Recognition of a four-helix bundle by an antibody Fv

A tyrosine, with its broad ring and polar tip, stood at one edge of the binding site on this target, a four-helix bundle protein from a Gemmatimonadaceae bacterium. The rest of the site mixed leucines and other nonpolar residues with charged side chains, mostly on helices. All structures and binding effects described here were computed, not measured.

The target sequence: MADFKKLLVWQKAHATALDAHRIGGRIRGANHSTLRHQIIKSAMSVPANIVEGSGHQSAREFSRFLRMALNSTTELEYQILTAKDLRVLPESGSLTLLSQIIEVRKMIYGLMRYLSSRAAAGEKPENPRATRLN

The starting antibody Fv: VH: EVQLVESGGGLVQPGGSLRLSCAASGFTVGSYEMNWVRQAPGKGLEWVANIMGGGGNTYYVDSVRGRFTISRDNAKNSLYLQMNSLRAEDTAVYYCARLAIIDDDYATYAIAYWGQGTLVTVSS VL: DIQMTQSPSTLSASVGDRVTITCRASQSVFNNLAWYQQKPRKAPKLLIYKADKLQSGVPSRFSGSGSGTEFTLTISSLQPDDFATYYCQQNFMLPFTFGGGTKVEIK

The predicted pose of the binder on its target:
């Protein structure tokens, strides 16, 4: 799987994971060490599952690993929200990271929907509305 | 309104250096993937480099790796391309560009925002 | 790197003509393909994204189709404003890569 580093979805997920690791490392206190470790673990799981899925030949297996990556984005989102609500992360950094997580989730979801539409052969997938993001 | 304005182009000898700048307005440059795309006179478009939002991971096309450095300054809301060891084949118009998410339901990437470009000429 | 092969390189057409431009990727890019229009000394303008979605403000005479490795841009009835160069571009893998361009000229 030598080409995973060229995948845009992996590049975005990797950048998000590095940011989550950096921000999560700022969580101080022994009573928060579990949350810090959970953030780092969830963050790394996103790109790791993309890498694992990209090594498979079948769209079905790729989609299965993309779903695991998707689930990890939900775990990470929860954990960052929890850290924000506990006031152990600054609000601006937390909101920026949440925006990155949502971006990655949308990329994974879009790829999964594309793979699902190919599996349904002869049926056109739902066409997402075009929206400008500024 | 999103605007991108490039500057710093000019004539330079082979082996020389130039620093291109791109002033962004209407958005925070550090929150988005920013790109440089170039076009040699009379030729097609070539993607050159990007810098990711957040922590700022960078990637380069092989022909410029090791010679060009993309960077940004969030305080000045600006993107830069430091070009060293310039070669004749680097002669091109250089565009500053922002990659965008276009679809509300899931992310789809295209380069929707382009500057007007700045000409770099590498000639003996 | 994913090579994008665009054809034809030059096309002569008259106002009102149906114009078809093709783009082939050296490996699947799924539906991660964009089409751009560029006029002399101007920056490219996004026309089509995700292979077949029309960008806001682009006339409905433009349409895109295809997936995987084969893609088509169609102009149903060529207008004077449409004489330009057109590029396809994949955004599935880095480096992003463009087709060689198709210059649409007045016959």
């Amino acid at each position: 799987m030598a080409d995973f580093k060229k995948l845009l979805v992996w590049q975005k997920a990797h950048a998000t994971a590095l940011d989550a690791h950096r921000i999560g490392g700022r969580i101080r206190g022994a009573n928060h060490s579990t949350l810090r470790h959970q953030i780092i673990k969830s963050a790394m799981s996103v790109p790791a599952n993309i890498v694992e899925g990209s090594g498979h030949q079948s769209a079905r297996e790729f989609s299965r690993f993309l779903r695991m990556a998707l689930n990890s984005t939900t775990e990470l989102e929860y954990q960052i929200l929890t850290a924000k609500d506990l006031r152990v992360l600054p609000e601006s950094g937390s909101l920026t990271l949440l925006s990155q997580i949502i971006e990655v989730r949308k990329m994974i979801y879009g790829l999964m929907r594309y793979l699902s539409s190919r599996a349904a052969a002869g049926e056109k997938p739902e066409n997402p509305r075009a929206t400008r993001l500024n | 309104e999103v605007q991108l304005v490039e500057s710093g182009g000019g004539l330079v000898q082979p082996g020389g250096s130039l620093r291109l700048s791109c002033a962004a307005s209407g958005f925070t440059v550090g929150s988005y993937e920013m790109n440089w795309v170039r076009q040699a006179p009379g030729k097609g478009l070539e993607w050159v480099a990007n810098i990711m939002g957040g922590g700022g991971n960078t990637y380069y096309v092989d022909s410029v790796r090791g010679r060009f450095t993309i960077s940004r300054d969030n305080a000045k809301n600006s993107l830069y391309l430091q070009m060293n060891s310039l070669r004749a084949e680097d002669t091109a118009v250089y565009y500053c560009a922002r990659l965008a998410i276009i679809d509300d339901d899931y992310a789809t990437y295209a380069i929707a925002y382009w500057g007007q470009g700045t000409l770099v000429t590498v000639s003996s | 790197d994913i090579q994008m092969t665009q054809s034809p390189s030059t096309l002569s057409a008259s106002v009102g003509d149906r114009v078809t431009i093709t783009c082939r990727a050296s490996q699947s890019v799924f539906n991660n393909l964009a089409w751009y229009q560029q006029k002399p000394r101007k920056a490219p303008k996004l026309l089509i994204y995700k292979a077949d979605k029309l960008q806001s403000g682009v006339p409905s005479r433009f349409s895109g189709s295809g997936s995987g490795t084969e893609f088509t841009l169609t102009i149903s009835s060529l207008q004077p404003d449409d004489f330009a160069t057109y590029y396809c571009q994949q955004n599935f893998m880095l480096p992003f890569t463009f087709g060689g361009g198709t210059k649409v000229e007045i016959k």

Binder residues carry H: for the heavy chain or L: for the light chain, and target residues have no prefix. Numbering runs sequentially along each chain and follows no antibody scheme. The tyrosine, Y114, met the light chain, while the heavy-chain loops reached from K12 and D19 across to E103 and K106. Each variant was compared with the baseline, the best design up to that point.

The first variant combined H:G55A, H:N57Y and H:I101V. In CDR-H2, H:G55 had made a backbone hydrogen bond to D19 and H:N57 had grazed H14, A15 and L18; in CDR-H3, H:I101 had rested on E103. With these installed, the binder was predicted to be inferior, and the baseline stood. The complex could not be placed reliably, so no single mutation could be blamed.

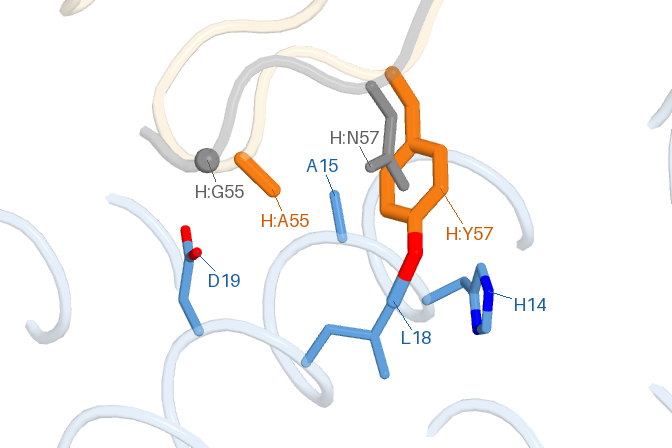
H:N57Y and H:G55A are shown near H14, A15, L18 and D19, with old side chains gray, new ones orange and target residues blue. The close-ups each come from a single predicted structure, whose polar contacts are dashed; some don't hold up in repeat predictions, and the text doesn't count them.

H:A107G removed a CDR-H3 methyl group that lay against K106 and M107. In the model, the binder appeared to bind less tightly, and the mutation was dropped. Glycine hardly reached either residue, and the pose shifted. New contacts, including a salt bridge from H:D104 to K106, apparently did not repay the lost packing or the added loop flexibility.

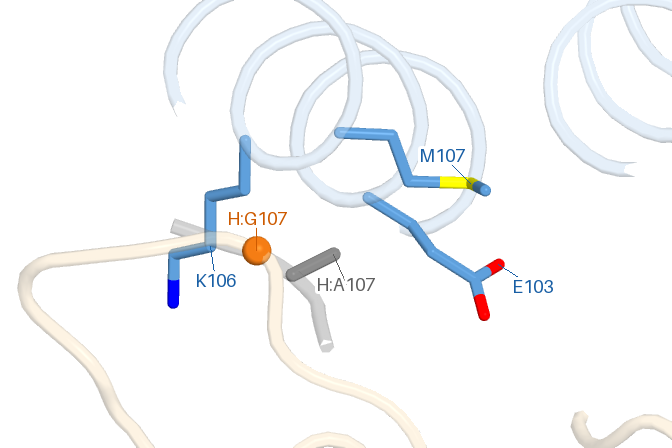
H:A107G is shown with E103, K106 and M107.

H:D104S changed a CDR-H3 residue whose backbone was hydrogen-bonded to K106. The binder was expected to bind less tightly, and the aspartate stayed. Serine kept the same bond, so the contacts did not explain the result.

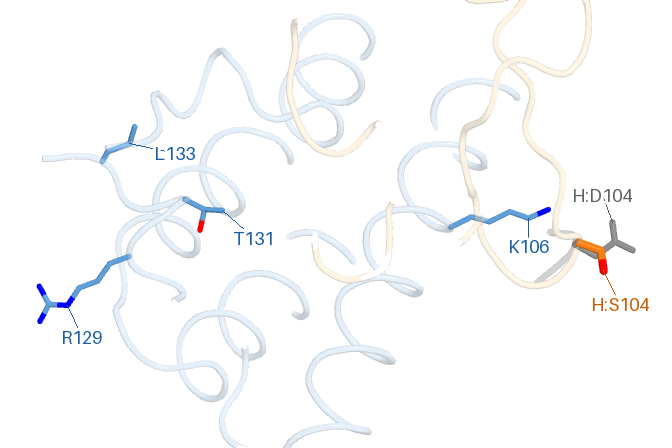
H:D104S is shown with K106, R129, T131 and L133.

The next variant joined H:N57Y, H:D105E and L:L94S. H:N57 had only brushed H14, A15 and L18, and H:D105 had brushed K106. In CDR-L3, L:L94 had packed against Q11 and made a backbone-to-backbone hydrogen bond with K6. With these installed, the binder was predicted to be superior, and it became the baseline. H:Y57 covered A15 and L18, the longer H:E105 formed a salt bridge with R113, and L:S94 hydrogen-bonded to Q11 while keeping the K6 bond. The pose shifted, bringing H:Y59 onto W10 and L:F30 onto F62. Each new side chain suited its partner, but the credit could not be divided. H:N57Y had also been in the first variant, so its effect evidently depended on, or was outweighed by, the mutations beside it.

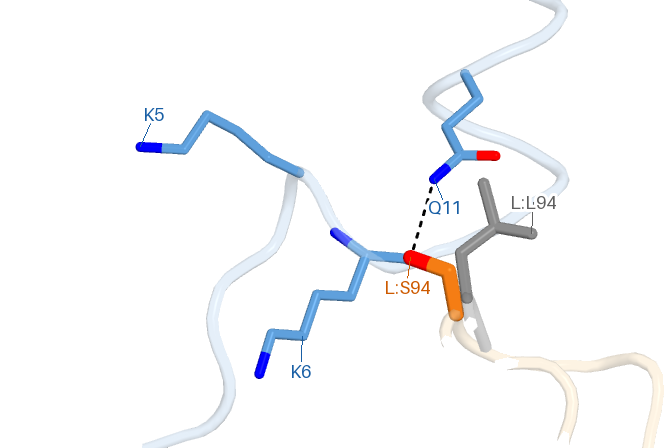
L:L94S is shown with K5, K6 and Q11.

H:G30S added a small polar side chain in CDR-H1, where glycine had no lasting contact with the target. The modelled binder appeared to bind about as tightly, and the baseline was retained. Serine likewise found no partner, probably because the position lay too far from the surface.

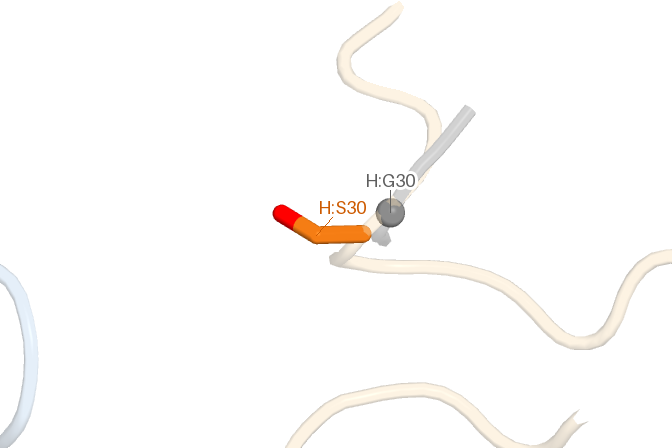
H:G30S is shown with no target residue near enough to draw.

H:M52E put an acid in place of a CDR-H2 methionine that lay across Q11, K12 and A15. The binder was expected to bind far less tightly, and methionine was kept. Glutamate still touched K12 and A15 and gained a salt bridge with K12, but it lost Q11, and H:Y59 left W10. K12 already had an acidic partner in H:E33, and stripping water from another carboxylate probably cost more than the ion pair returned.

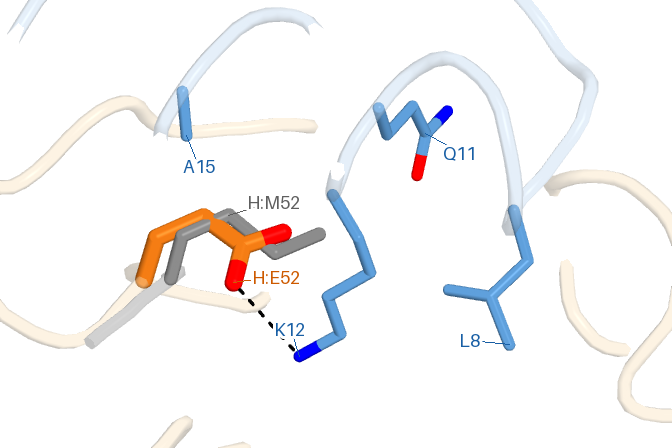
H:M52E is shown with L8, Q11, K12 and A15.

L:F30N replaced the CDR-L1 ring that nestled among F62, L111, Y114, L115 and P128. With asparagine installed, the binder was predicted to be inferior, and the variant was set aside. Only the Y114 contact survived at this position, and Y114 lost both its packing with L:S67 and its hydrogen bond to the L:G68 backbone. A small amide was presumably a poor cover for so hydrophobic a patch.

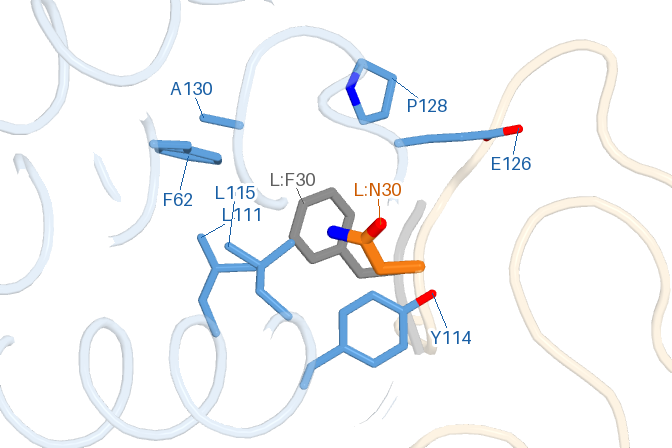
L:F30N is shown with F62, L111, Y114, L115 and P128.

H:Y109G removed a CDR-H3 tyrosine that packed against L8, K12, E103 and M107 and hydrogen-bonded to E103. In the model, the binder appeared to bind more tightly, and this became the baseline. Glycine only skimmed L8, but H:I102 settled onto E103 and K106, and the H:D103 backbone bonded to K106. The salt bridge from L:D1 to K6 and the L:S67 contact with Y114 were lost. The bulky ring, for all its contacts, may have kept the rest of the loop from seating against the helix.

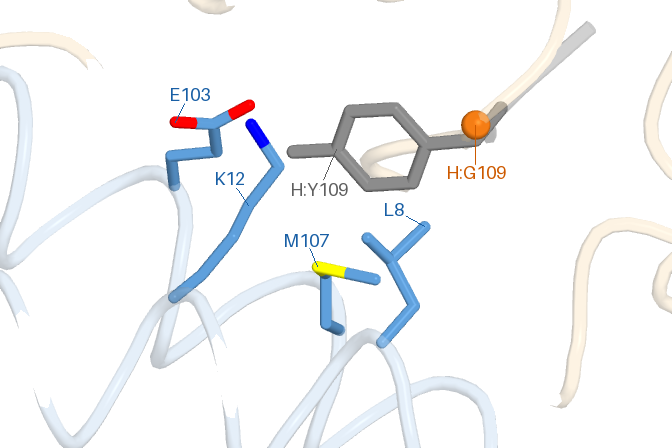
H:Y109G is shown with L8, K12, E103 and M107.

H:G53D altered a CDR-H2 glycine in faint contact with D19 and Q100. The binder was expected to bind less tightly, and glycine remained. Aspartate formed a salt bridge with K12, and L:D1 regained K6, but the new charge also sat close to E103. Repulsion there plausibly outweighed the attraction.

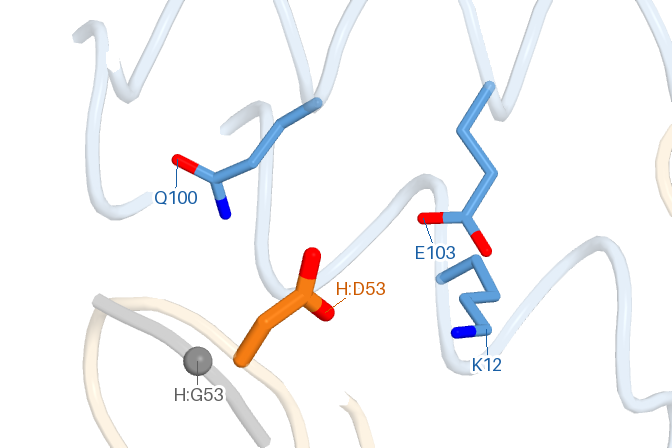
H:G53D is shown with K12, Q100 and E103.

H:S31M lengthened a CDR-H1 side chain that just reached T96. With methionine installed, the binder was predicted to be roughly equivalent, and the baseline was unchanged. Methionine merely brushed T96 and S99, probably burying too little surface to matter. The return of the L:D1 and L:S67 contacts brought no evident benefit.

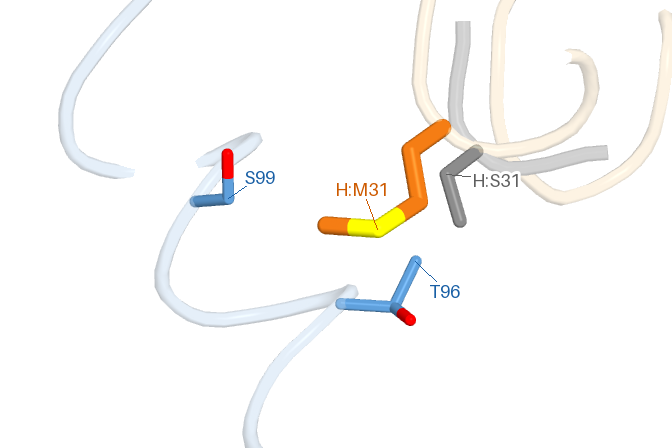
H:S31M is shown with T96 and S99.

L:F92E exchanged a CDR-L3 ring that rested on L7 and L111, at a position making a backbone-to-backbone hydrogen bond with L8. The modelled binder appeared to bind about as tightly, and the mutation was not adopted. Glutamate kept the L7 contact and the backbone bond, gave up L111 and formed a salt bridge with R129, while L:S28 met P128 and L:S67 met Y114. Gains and losses may have balanced around a backbone bond that either residue could supply.

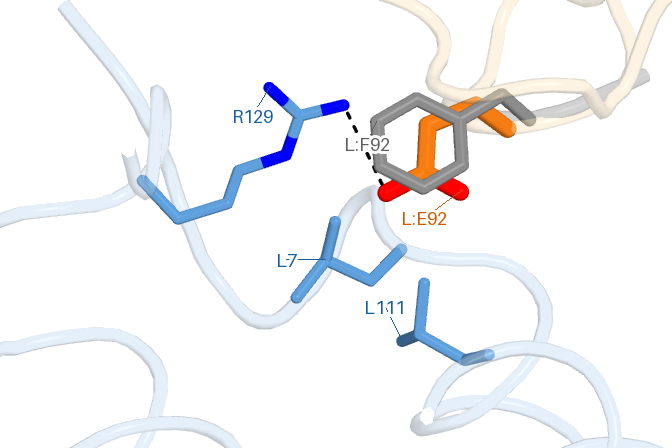
L:F92E is shown with L7, L111 and R129.

H:G54L placed a branched side chain in CDR-H2, where glycine had grazed D19 and Q100. The binder was expected to bind more tightly, and it became the baseline. Leucine packed against D19 and T96, and its backbone hydrogen-bonded to D19. H:Y57 also gained packing and a hydrogen bond with D19. The leucine probably filled vacant space and steadied the loop around this aspartate.

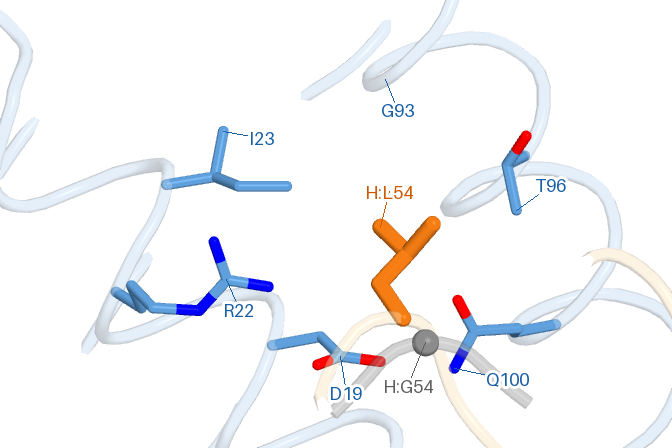
H:G54L is shown with D19, R22, I23, G93, T96 and Q100.

H:D104P put proline at a CDR-H3 position that by now only skimmed K106. With it installed, the binder was predicted to be about equivalent, and the baseline held. Proline skimmed K106 too, while H:I102 lost its packing on E103 and K106. That this carried no clear penalty suggested the H:I102 contacts were not essential.

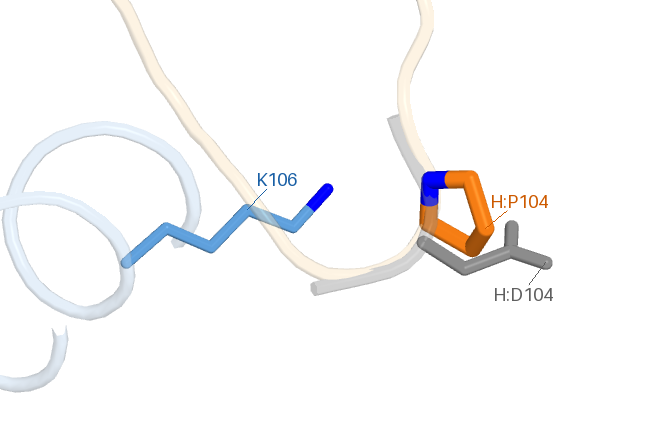
H:D104P is shown with K106.

H:D104Y gave the same lightly engaged position an aromatic ring. In the model, the binder appeared to bind about as tightly, and aspartate was again retained. Tyrosine made only glancing contact with K106. This side chain seemed to matter little in the current baseline, although serine had been unfavorable in the starting design.

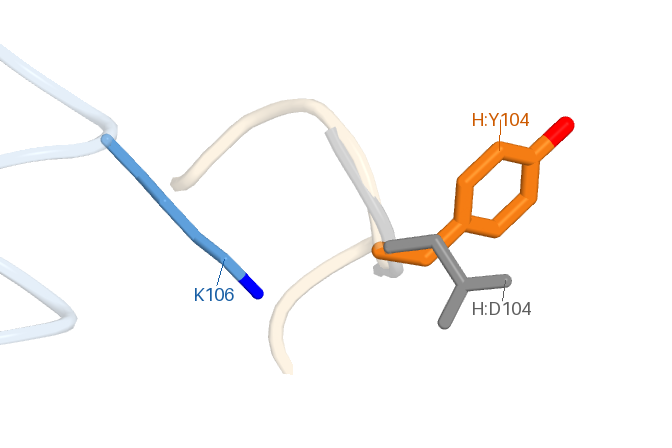
H:D104Y is shown with K106.

L:S94T added a methyl group to the serine that hydrogen-bonded to Q11 and paired its backbone with that of K6. The binder was expected to bind about as tightly, and serine stayed. Threonine preserved both interactions and added a hydrogen bond to the K6 backbone. Either small hydroxyl-bearing residue apparently served.

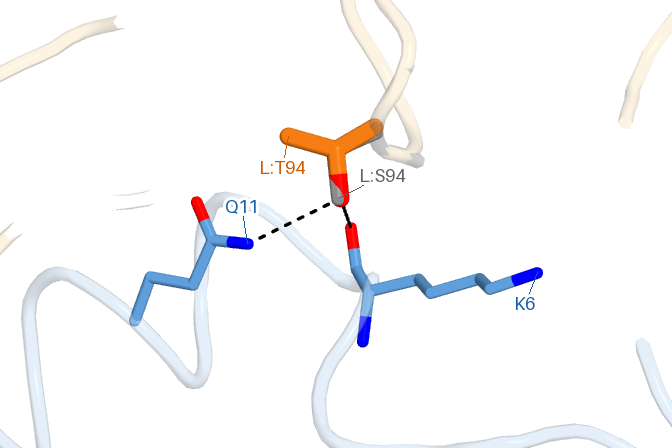
L:S94T is shown with K6 and Q11.

Another variant combined H:E33I, H:Y57D and L:F96Y. In CDR-H1, H:E33 had formed a salt bridge with K12. H:Y57 had covered A15, L18 and D19 and hydrogen-bonded to D19, and L:F96 in CDR-L3 had rested on L8. With these installed, the binder was predicted to be inferior, and none was kept. H:I33 packed against K12 without pairing its charge, and H:D57 retained only A15. L:Y96 kept L8 and bonded to Q11, and H:A107 gained M107. The lost salt bridge and lost aromatic cover were both plausible causes, but they could not be separated.

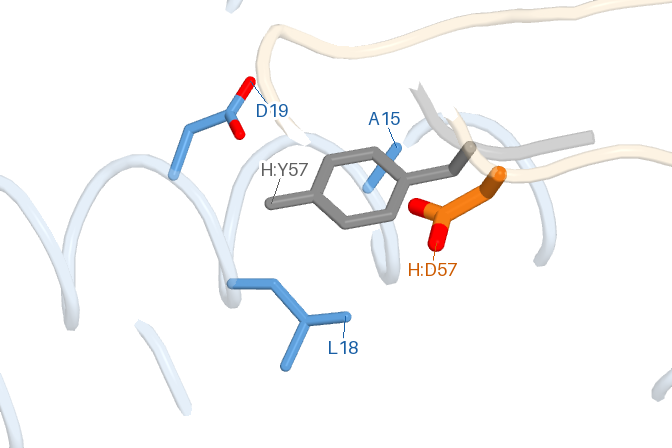
H:Y57D is shown with A15, L18 and D19.

H:D103T changed a CDR-H3 residue that bonded to K106 through its backbone. The modelled binder appeared to bind about as tightly, and the baseline remained. Threonine made the same bond, which presumably had no need of an acidic side chain.

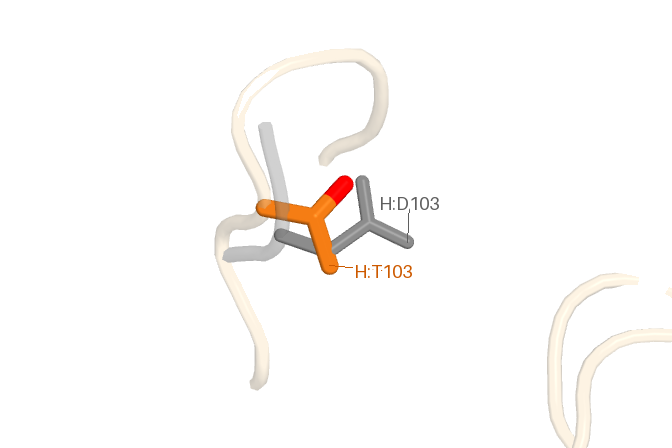
H:D103T is shown with no target residue near enough to draw.

The best design overall carried H:G54L, H:N57Y, H:D105E, H:Y109G and L:L94S. It was predicted to bind far better than the starting antibody, with a confidently modelled interface.

Its sequence: VH: EVQLVESGGGLVQPGGSLRLSCAASGFTVGSYEMNWVRQAPGKGLEWVANIMGLGGYTYYVDSVRGRFTISRDNAKNSLYLQMNSLRAEDTAVYYCARLAIIDDEYATGAIAYWGQGTLVTVSS VL: DIQMTQSPSTLSASVGDRVTITCRASQSVFNNLAWYQQKPRKAPKLLIYKADKLQSGVPSRFSGSGSGTEFTLTISSLQPDDFATYYCQQNFMSPFTFGGGTKVEIK

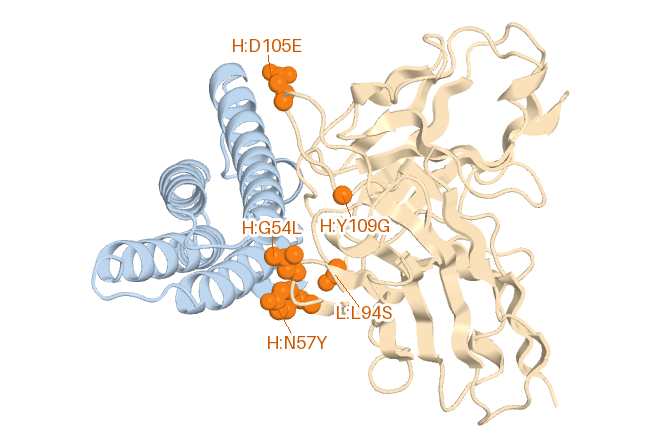
The final complex is shown with the target pale blue, the binder pale orange and the side chains that differ from the start as orange spheres.

Taken together, the predictions favored a large hydrophobic ring at L:30 against F62, L111, Y114 and L115, and an uncharged methionine at H:52 across Q11, K12 and A15. They favored leucine at H:54 beside D19 and T96, alanine over glycine at H:107, and glycine over tyrosine at H:109. They also supported, though only through combined mutations, tyrosine at H:57 over A15, L18 and D19, glutamates at H:33 and H:105 facing K12 and R113, and a small hydroxyl-bearing residue at L:94 facing Q11.

Backbone hydrogen bonds to K6, L8, D19 and K106 completed the interface, and L:92 and H:103 kept theirs with other side chains at no clear predicted cost. The substitutions tried at H:30, H:31 and, in the later baseline, H:104 made little difference. The predictions disfavored a small polar residue at L:30 and extra acids at H:52 or H:53, where a salt bridge to K12 came at the price of lost packing or a like charge beside E103.